Tuning a nanobody against a DUF4160 protein

The starting design is a 124-residue nanobody whose three binding loops, CDR1 to CDR3, sit across a strand and a helix of a DUF4160 domain-containing protein from Alphaproteobacteria. All structures and outcomes here are computed predictions, not assay results.

Target: MPTVLTIRNIRVAIYTNDHPPPHVHALKGNQAEARFKLNCPEGPVELWDHEGFRLSELNEISAAITDHLGDICRKWREIHG

Starting nanobody: QVQLQESGGGLVQAGGSLRLSCTVSGRAGNFVVSGWFRQAAGKGREFVAAMNWYRGTTYHTDSVKGRFTISKDSAKNTMYLQMNSLKPEDTAVYYCAHSLFAEISTDESRYLNWGQGTQVTVSS

Backbone model:
Amino acid sequence: MPTVLTIRNIRVAIYTNDHPPPHVHALKGNQAEARFKLNCPEGPVELWDHEGFRLSELNEISAAITDHLGDICRKWREIHG
Amino acid sequence: QVQLQESGGGLVQAGGSLRLSCTVSGRAGNFVVSGWFRQAAGKGREFVAAMNWYRGTTYHTDSVKGRFTISKDSAKNTMYLQMNSLKPEDTAVYYCAHSLFAEISTDESRYLNWGQGTQVTVSS
């Protein structure tokens, strides 16, 4: 699973065994998981679902994905094609 | 941190108009859906209207359709609620809220950040 961002103890990754539409997983160990739809190439980054994250964490993750959206969308295409 | 600030409330006669504003400040987050809720004295908070910032879709609860219009100014990170033909029944504290979910929902639990509220009072 390629990691595309790390925010302290939160890892954002593209799952290689996943399907369209383009999306990423945010993981806080085994305590929390969220899926964010990318809407490549221009966004917006949308929260699909989550378990275990605080609101402030979700806002921060969304902003970080948005800041790197171009690179993340390119990596999604490279992996899933 | 994302912070929401409502303004534009006040006292108005029935049949009058008000325009509410909701300005987002702090670390720029991703605003997918923003909406307005209201709470009359002694009652629960109820959905009024919402919009998706990117798709341009809007939804208004039946009691305000044709009278209230939600809109935005993306350059100012500001959402508006234009309230026309106001009725005493519209008297409430109005709250703005935002969501990272794309789906517009009338369920307040889907809204992750909330403003402090602005009072609207409509006299007969």

Numbering is sequential along each chain. In CDR3, Leu100 forms a backbone-to-backbone hydrogen bond with target Leu47 and nestles against target Leu47, Leu58 and Ser62. Binder Phe101, Ala102 and Leu112 meet target Leu47, Glu46 and Leu55, respectively. In CDR1, Arg27 touches target Ala63 and pairs with target Asp67, Asn30 meets target Ser62, and Val32 meets target Glu46. In CDR2, Tyr54 rests on target Pro44, while Arg55 forms a salt bridge with target Glu46 near target Lys37.

Each round swaps binder residues in the reference, the best design so far.

Round 1. What does Leu112→Lys do to affinity?

Result: It sharply lowers predicted affinity. Binder Leu112 lay against target Leu55, and the lysine variant has no reliable placement. A charge probably suits this hydrophobic contact poorly.

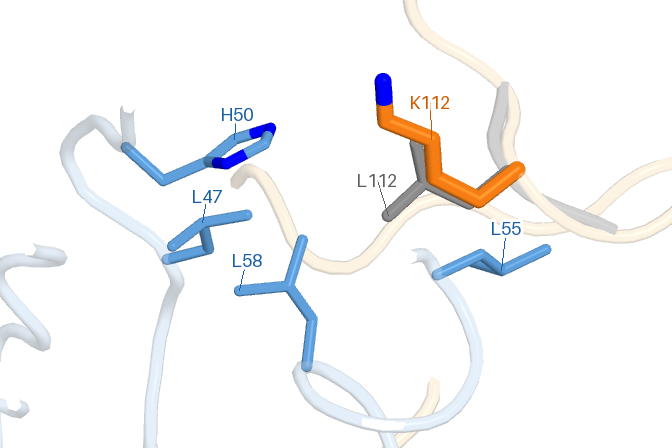
Leu112→Lys overlaid on the reference pose, with the old side chain gray, the new one orange, and target residues including Leu47, Leu55 and Leu58 blue. These views use one predicted model apiece and draw its polar contacts as dashes; the text follows the consensus of the predictions, so the two can differ.

Round 2. Is the Val32→Tyr/Tyr54→Arg/Leu112→Phe version a better binder than the reference?

Result: No, it is predicted to be far poorer. The old residues met target Glu46, Pro44 and Leu55, and the new arrangement is uncertain. Added bulk or charge may be responsible, but the effects cannot be separated.

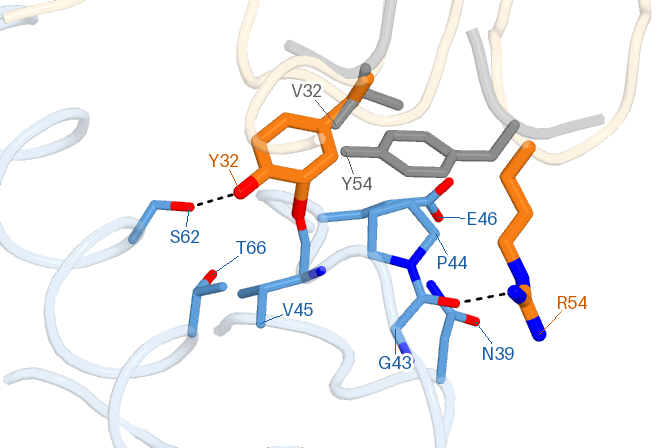
Val32→Tyr/Tyr54→Arg beside target Pro44, Val45 and Glu46.

Round 3. What is Leu100→Met/Leu112→Lys likely to do to binding?

Result: Likely diminish it greatly, by prediction. Both binder leucines touched target leucines, and no dependable pose remains. Lys112 alone was already very costly, so this says little about methionine.

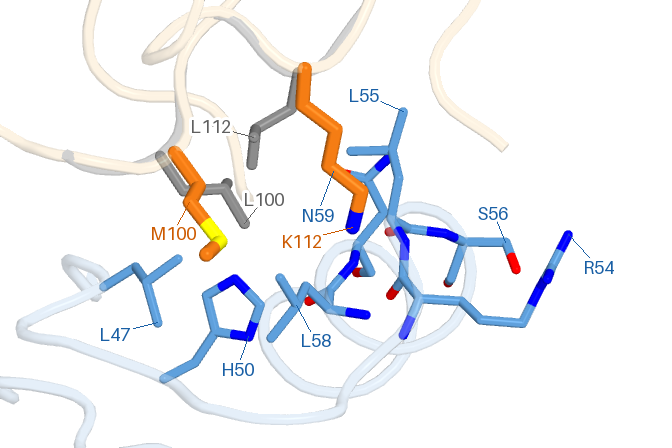
Leu100→Met/Leu112→Lys overlaid on the reference pose, near target Leu47, Leu55 and Leu58.

Round 4. How does Leu100→Tyr/Phe101→Lys/Leu112→Ile affect affinity?

Result: Computed affinity falls steeply. Three side chains that covered target Leu47, Leu55 and Leu58 change together, leaving the docking unresolved. A larger ring and a new charge plausibly fit this greasy patch badly.

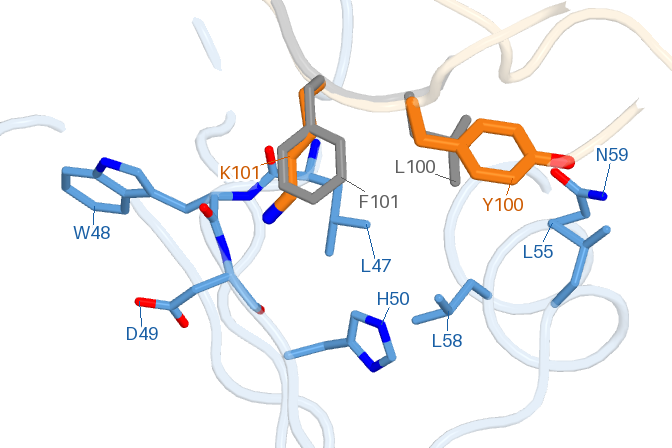
Leu100→Tyr/Phe101→Lys overlaid on the reference pose, near target Leu47, Trp48 and Leu58.

Round 5. Does Gly29→Phe/Leu100→Lys/Leu112→Ile make a better binder?

Result: No, a much poorer one is predicted. Binder Gly29 had no steady contact, whereas Leu100 and Leu112 lay on the target's leucines. Burying lysine there is a plausible cost, though the variant cannot be placed with confidence.

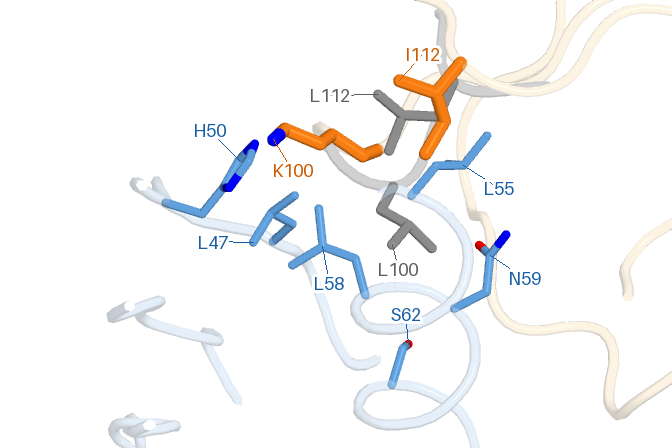
Leu100→Lys/Leu112→Ile overlaid on the reference pose, near target Leu47, Leu55 and Leu58.

Round 6. What should Tyr54→Ala/Arg55→Gln/Phe101→Leu do to binding?

Result: It is expected to weaken it greatly. The binder gives up aromatic rings on target Pro44 and Leu47, plus the charge that paired with target Glu46. No clear pose emerges, and any of these losses could contribute.

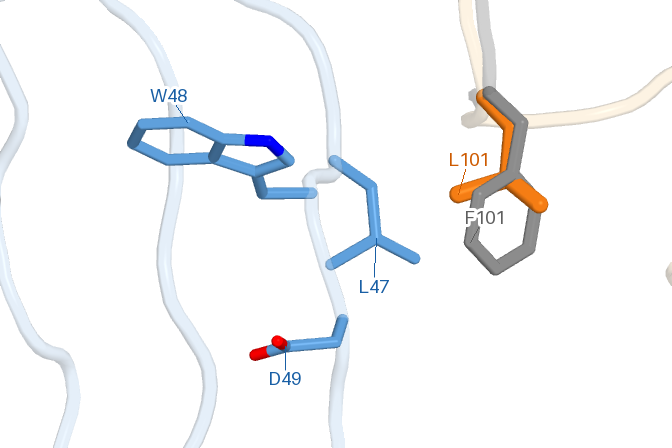
Phe101→Leu overlaid on the reference pose, near target Leu47, Trp48 and Asp49.

Round 7. What does Arg27→Pro/Val32→Ile/Arg55→Gln do to affinity?

Result: It lowers predicted affinity. The arginines that paired with target Asp67 and Glu46 are gone, and the side chain beside Glu46 grows. Proline may also distort CDR1, but the pose is too uncertain to tell.

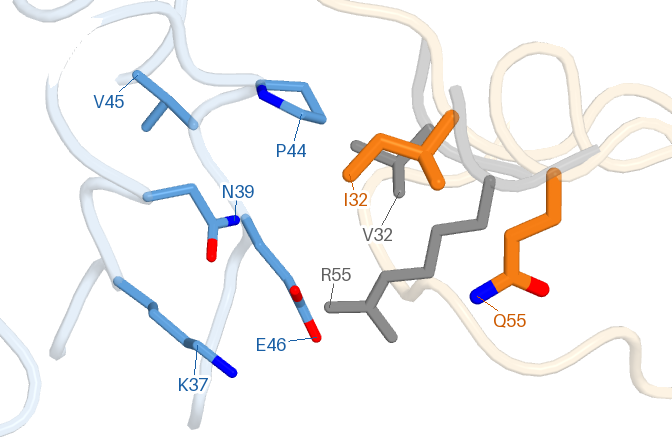
Val32→Ile/Arg55→Gln beside target Lys37, Pro44 and Glu46.

Round 8. Does Gly29→Ala/Val33→Ile/Phe101→Tyr make a better binder?

Result: Yes, it is predicted to bind better and becomes the reference. Binder Tyr101 keeps the ring on target Leu47 and adds a hydroxyl, while positions 29 and 33 have no steady target contact before or after. The contacts do not explain the gain; better-shaped loops are one possibility.

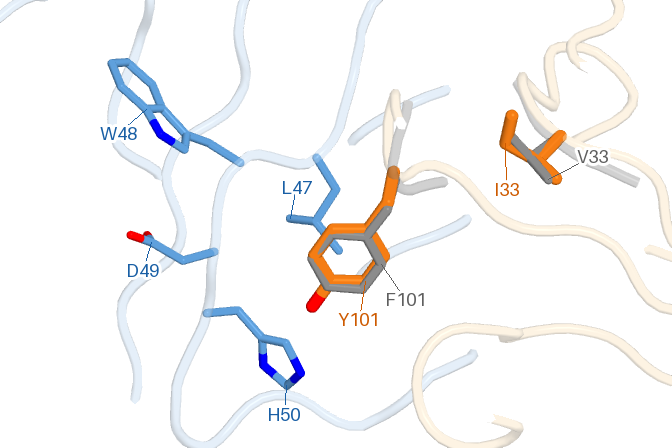
Phe101→Tyr/Val33→Ile with target Leu47, Trp48, Asp49 and His50.

Round 9. What is Val32→Leu/Tyr54→Gln likely to do to binding?

Result: Likely diminish it greatly, by prediction. In the reference, both residues touch target Pro44, and Val32 also meets target Glu46. The variant has no settled placement. Aromatic rings stack well on proline, which glutamine probably cannot match, and leucine may crowd the site.

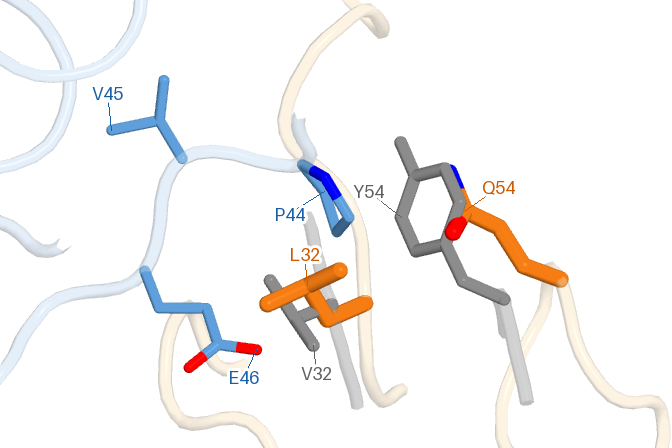
Val32→Leu/Tyr54→Gln beside target Pro44, Val45 and Glu46.

Round 10. How does Tyr101→Val affect affinity?

Result: Computed affinity drops sharply. Binder Tyr101 lay on target Leu47, and this swap alone leaves no trustworthy pose. Valine is hydrophobic but short, suggesting that the position needs a ring's reach and flat surface.

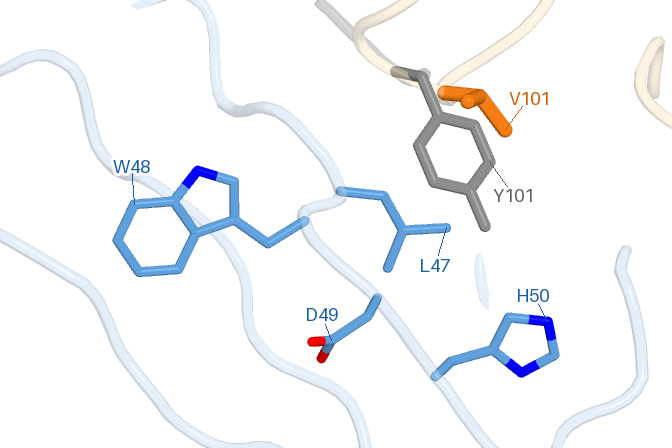
Tyr101→Val beside target Leu47, Trp48 and His50.

Round 11. Is the Val32→Ala/Arg55→Lys/Tyr101→Phe version a better binder than the reference?

Result: No, it is predicted to be far poorer. The old residues met target Pro44, Glu46 and Leu47; the new contacts are uncertain. Phe101 served in the starting design, making the trimmed Val32 a suspect, although it is not isolated.

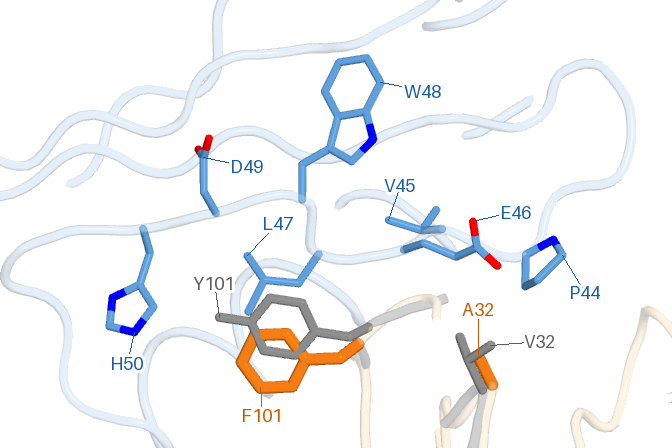
Tyr101→Phe/Val32→Ala beside target Pro44, Glu46 and Leu47.

Round 12. What should Ser34→Ala/Arg55→Lys do to binding?

Result: It is expected to enhance it, and both swaps enter the reference. Binder Lys55 has no steady contact, so the salt bridge to target Glu46 appears dispensable. Position 34 has none before or after, so the contacts leave the gain unexplained.

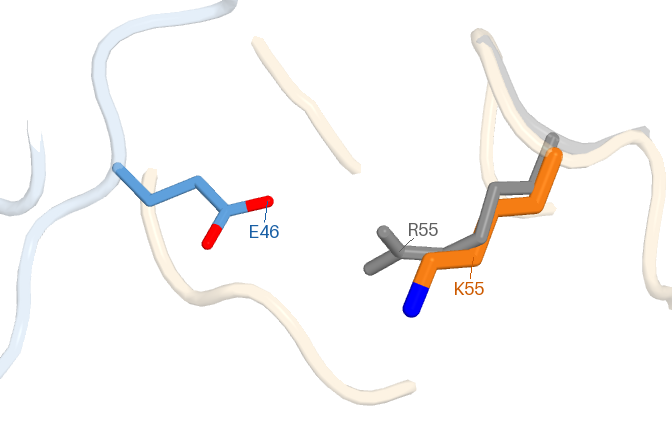
Arg55→Lys with target Glu46.

Round 13. What does Ala102→Gly do to affinity?

Result: It raises predicted affinity and is carried forward. Alanine pressed on target Glu46, whereas glycine only grazes target Glu46 and Leu47. Removing the methyl may ease crowding or let the backbone settle along the strand.

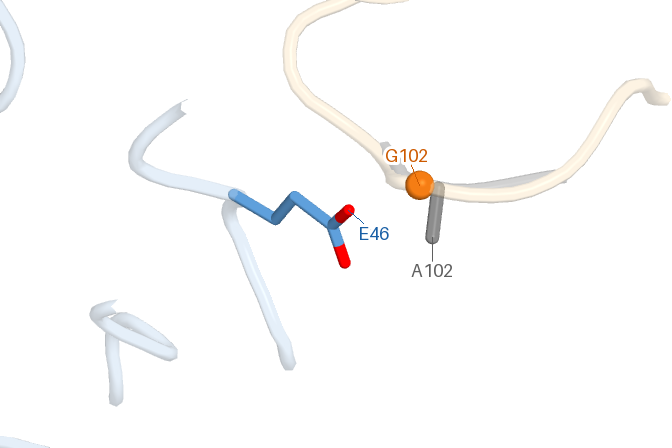
Ala102→Gly beside target Glu46.

Round 14. Does Gly102→Arg make a better binder?

Result: No, a much poorer one is predicted. Arginine leans on target Glu46 but brings its positive charge near target Lys37. Repulsion and bulk probably outweigh the added contacts, including binder Arg27 returning to target Ala63.

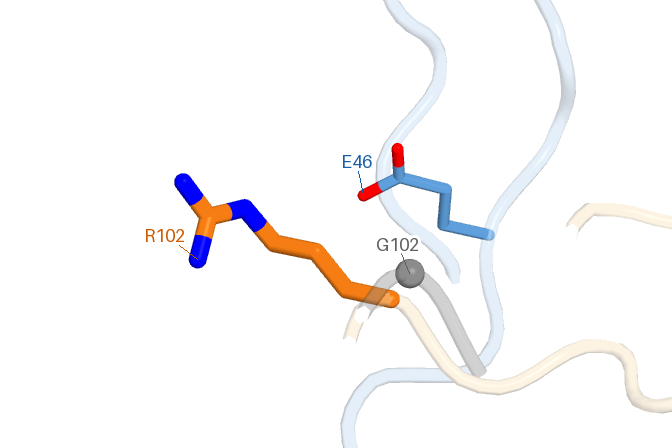
Gly102→Arg beside target Glu46.

Round 15. What is Tyr54→Asn/Leu112→Arg likely to do to binding?

Result: Likely diminish it greatly, by prediction. Polar side chains replace those covering target Pro44 and Leu55, and the docking becomes unreliable. The charge at 112 recalls round 1, though the lost ring may matter too.

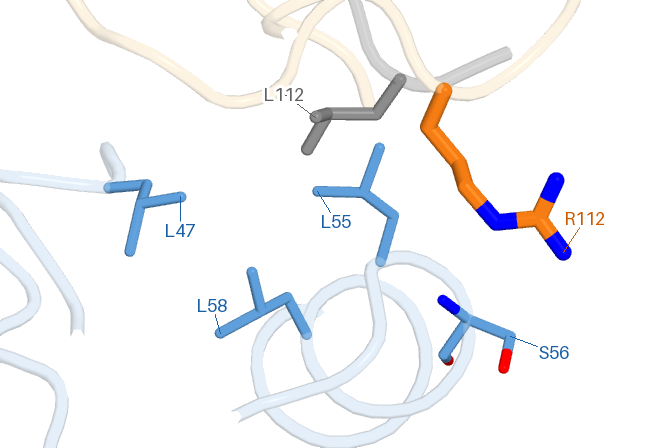
Leu112→Arg beside target Leu47, Leu55 and Leu58.

Round 16. How does Asn30→Asp affect affinity?

Result: Computed affinity falls. In the reference, Asn30 rests on target Ala63, while aspartate only skims target Ser62, Ala63 and Thr66. A carboxylate probably pays to shed water beside these uncharged residues.

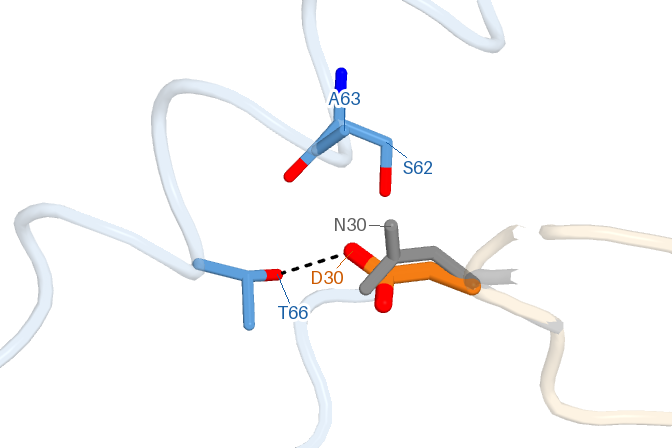
Asn30→Asp beside target Ser62, Ala63 and Thr66.

The best design is the one from round 13, predicted to bind far better than the start, with a confidently modelled interface. It carries Gly29→Ala/Val33→Ile/Ser34→Ala/Arg55→Lys/Phe101→Tyr/Ala102→Gly.

Final nanobody: QVQLQESGGGLVQAGGSLRLSCTVSGRAANFVIAGWFRQAAGKGREFVAAMNWYKGTTYHTDSVKGRFTISKDSAKNTMYLQMNSLKPEDTAVYYCAHSLYGEISTDESRYLNWGQGTQVTVSS

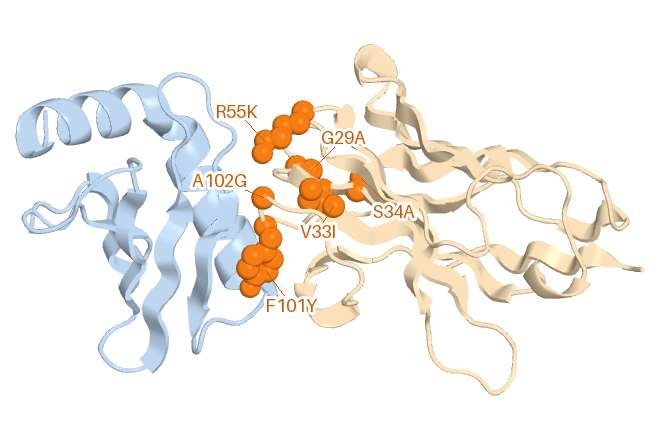
The final complex, with the target pale blue, the binder pale orange and side chains that differ from the start as orange spheres.

For this target, the predictions favor hydrophobic CDR3 side chains over its leucines: binder Leu100 on target Leu47 and Leu58 with its backbone hydrogen bond, an aromatic ring at 101 on target Leu47, and Leu112 on target Leu55. Glycine is preferred at binder position 102, beside target Glu46. Binder Val32 and Tyr54 cover target Pro44 and look worth keeping, though they were changed only in combinations. Along the target helix, neutral binder Asn30 meets Ala63, and binder Asn113 hydrogen-bonds to Asn59.

The predictions disfavor positive charge at binder positions 102 and 112, negative charge at 30, and a short side chain at 101. Neither starting salt bridge survives in the final design, suggesting that close, largely nonpolar fit matters more here than charge pairing.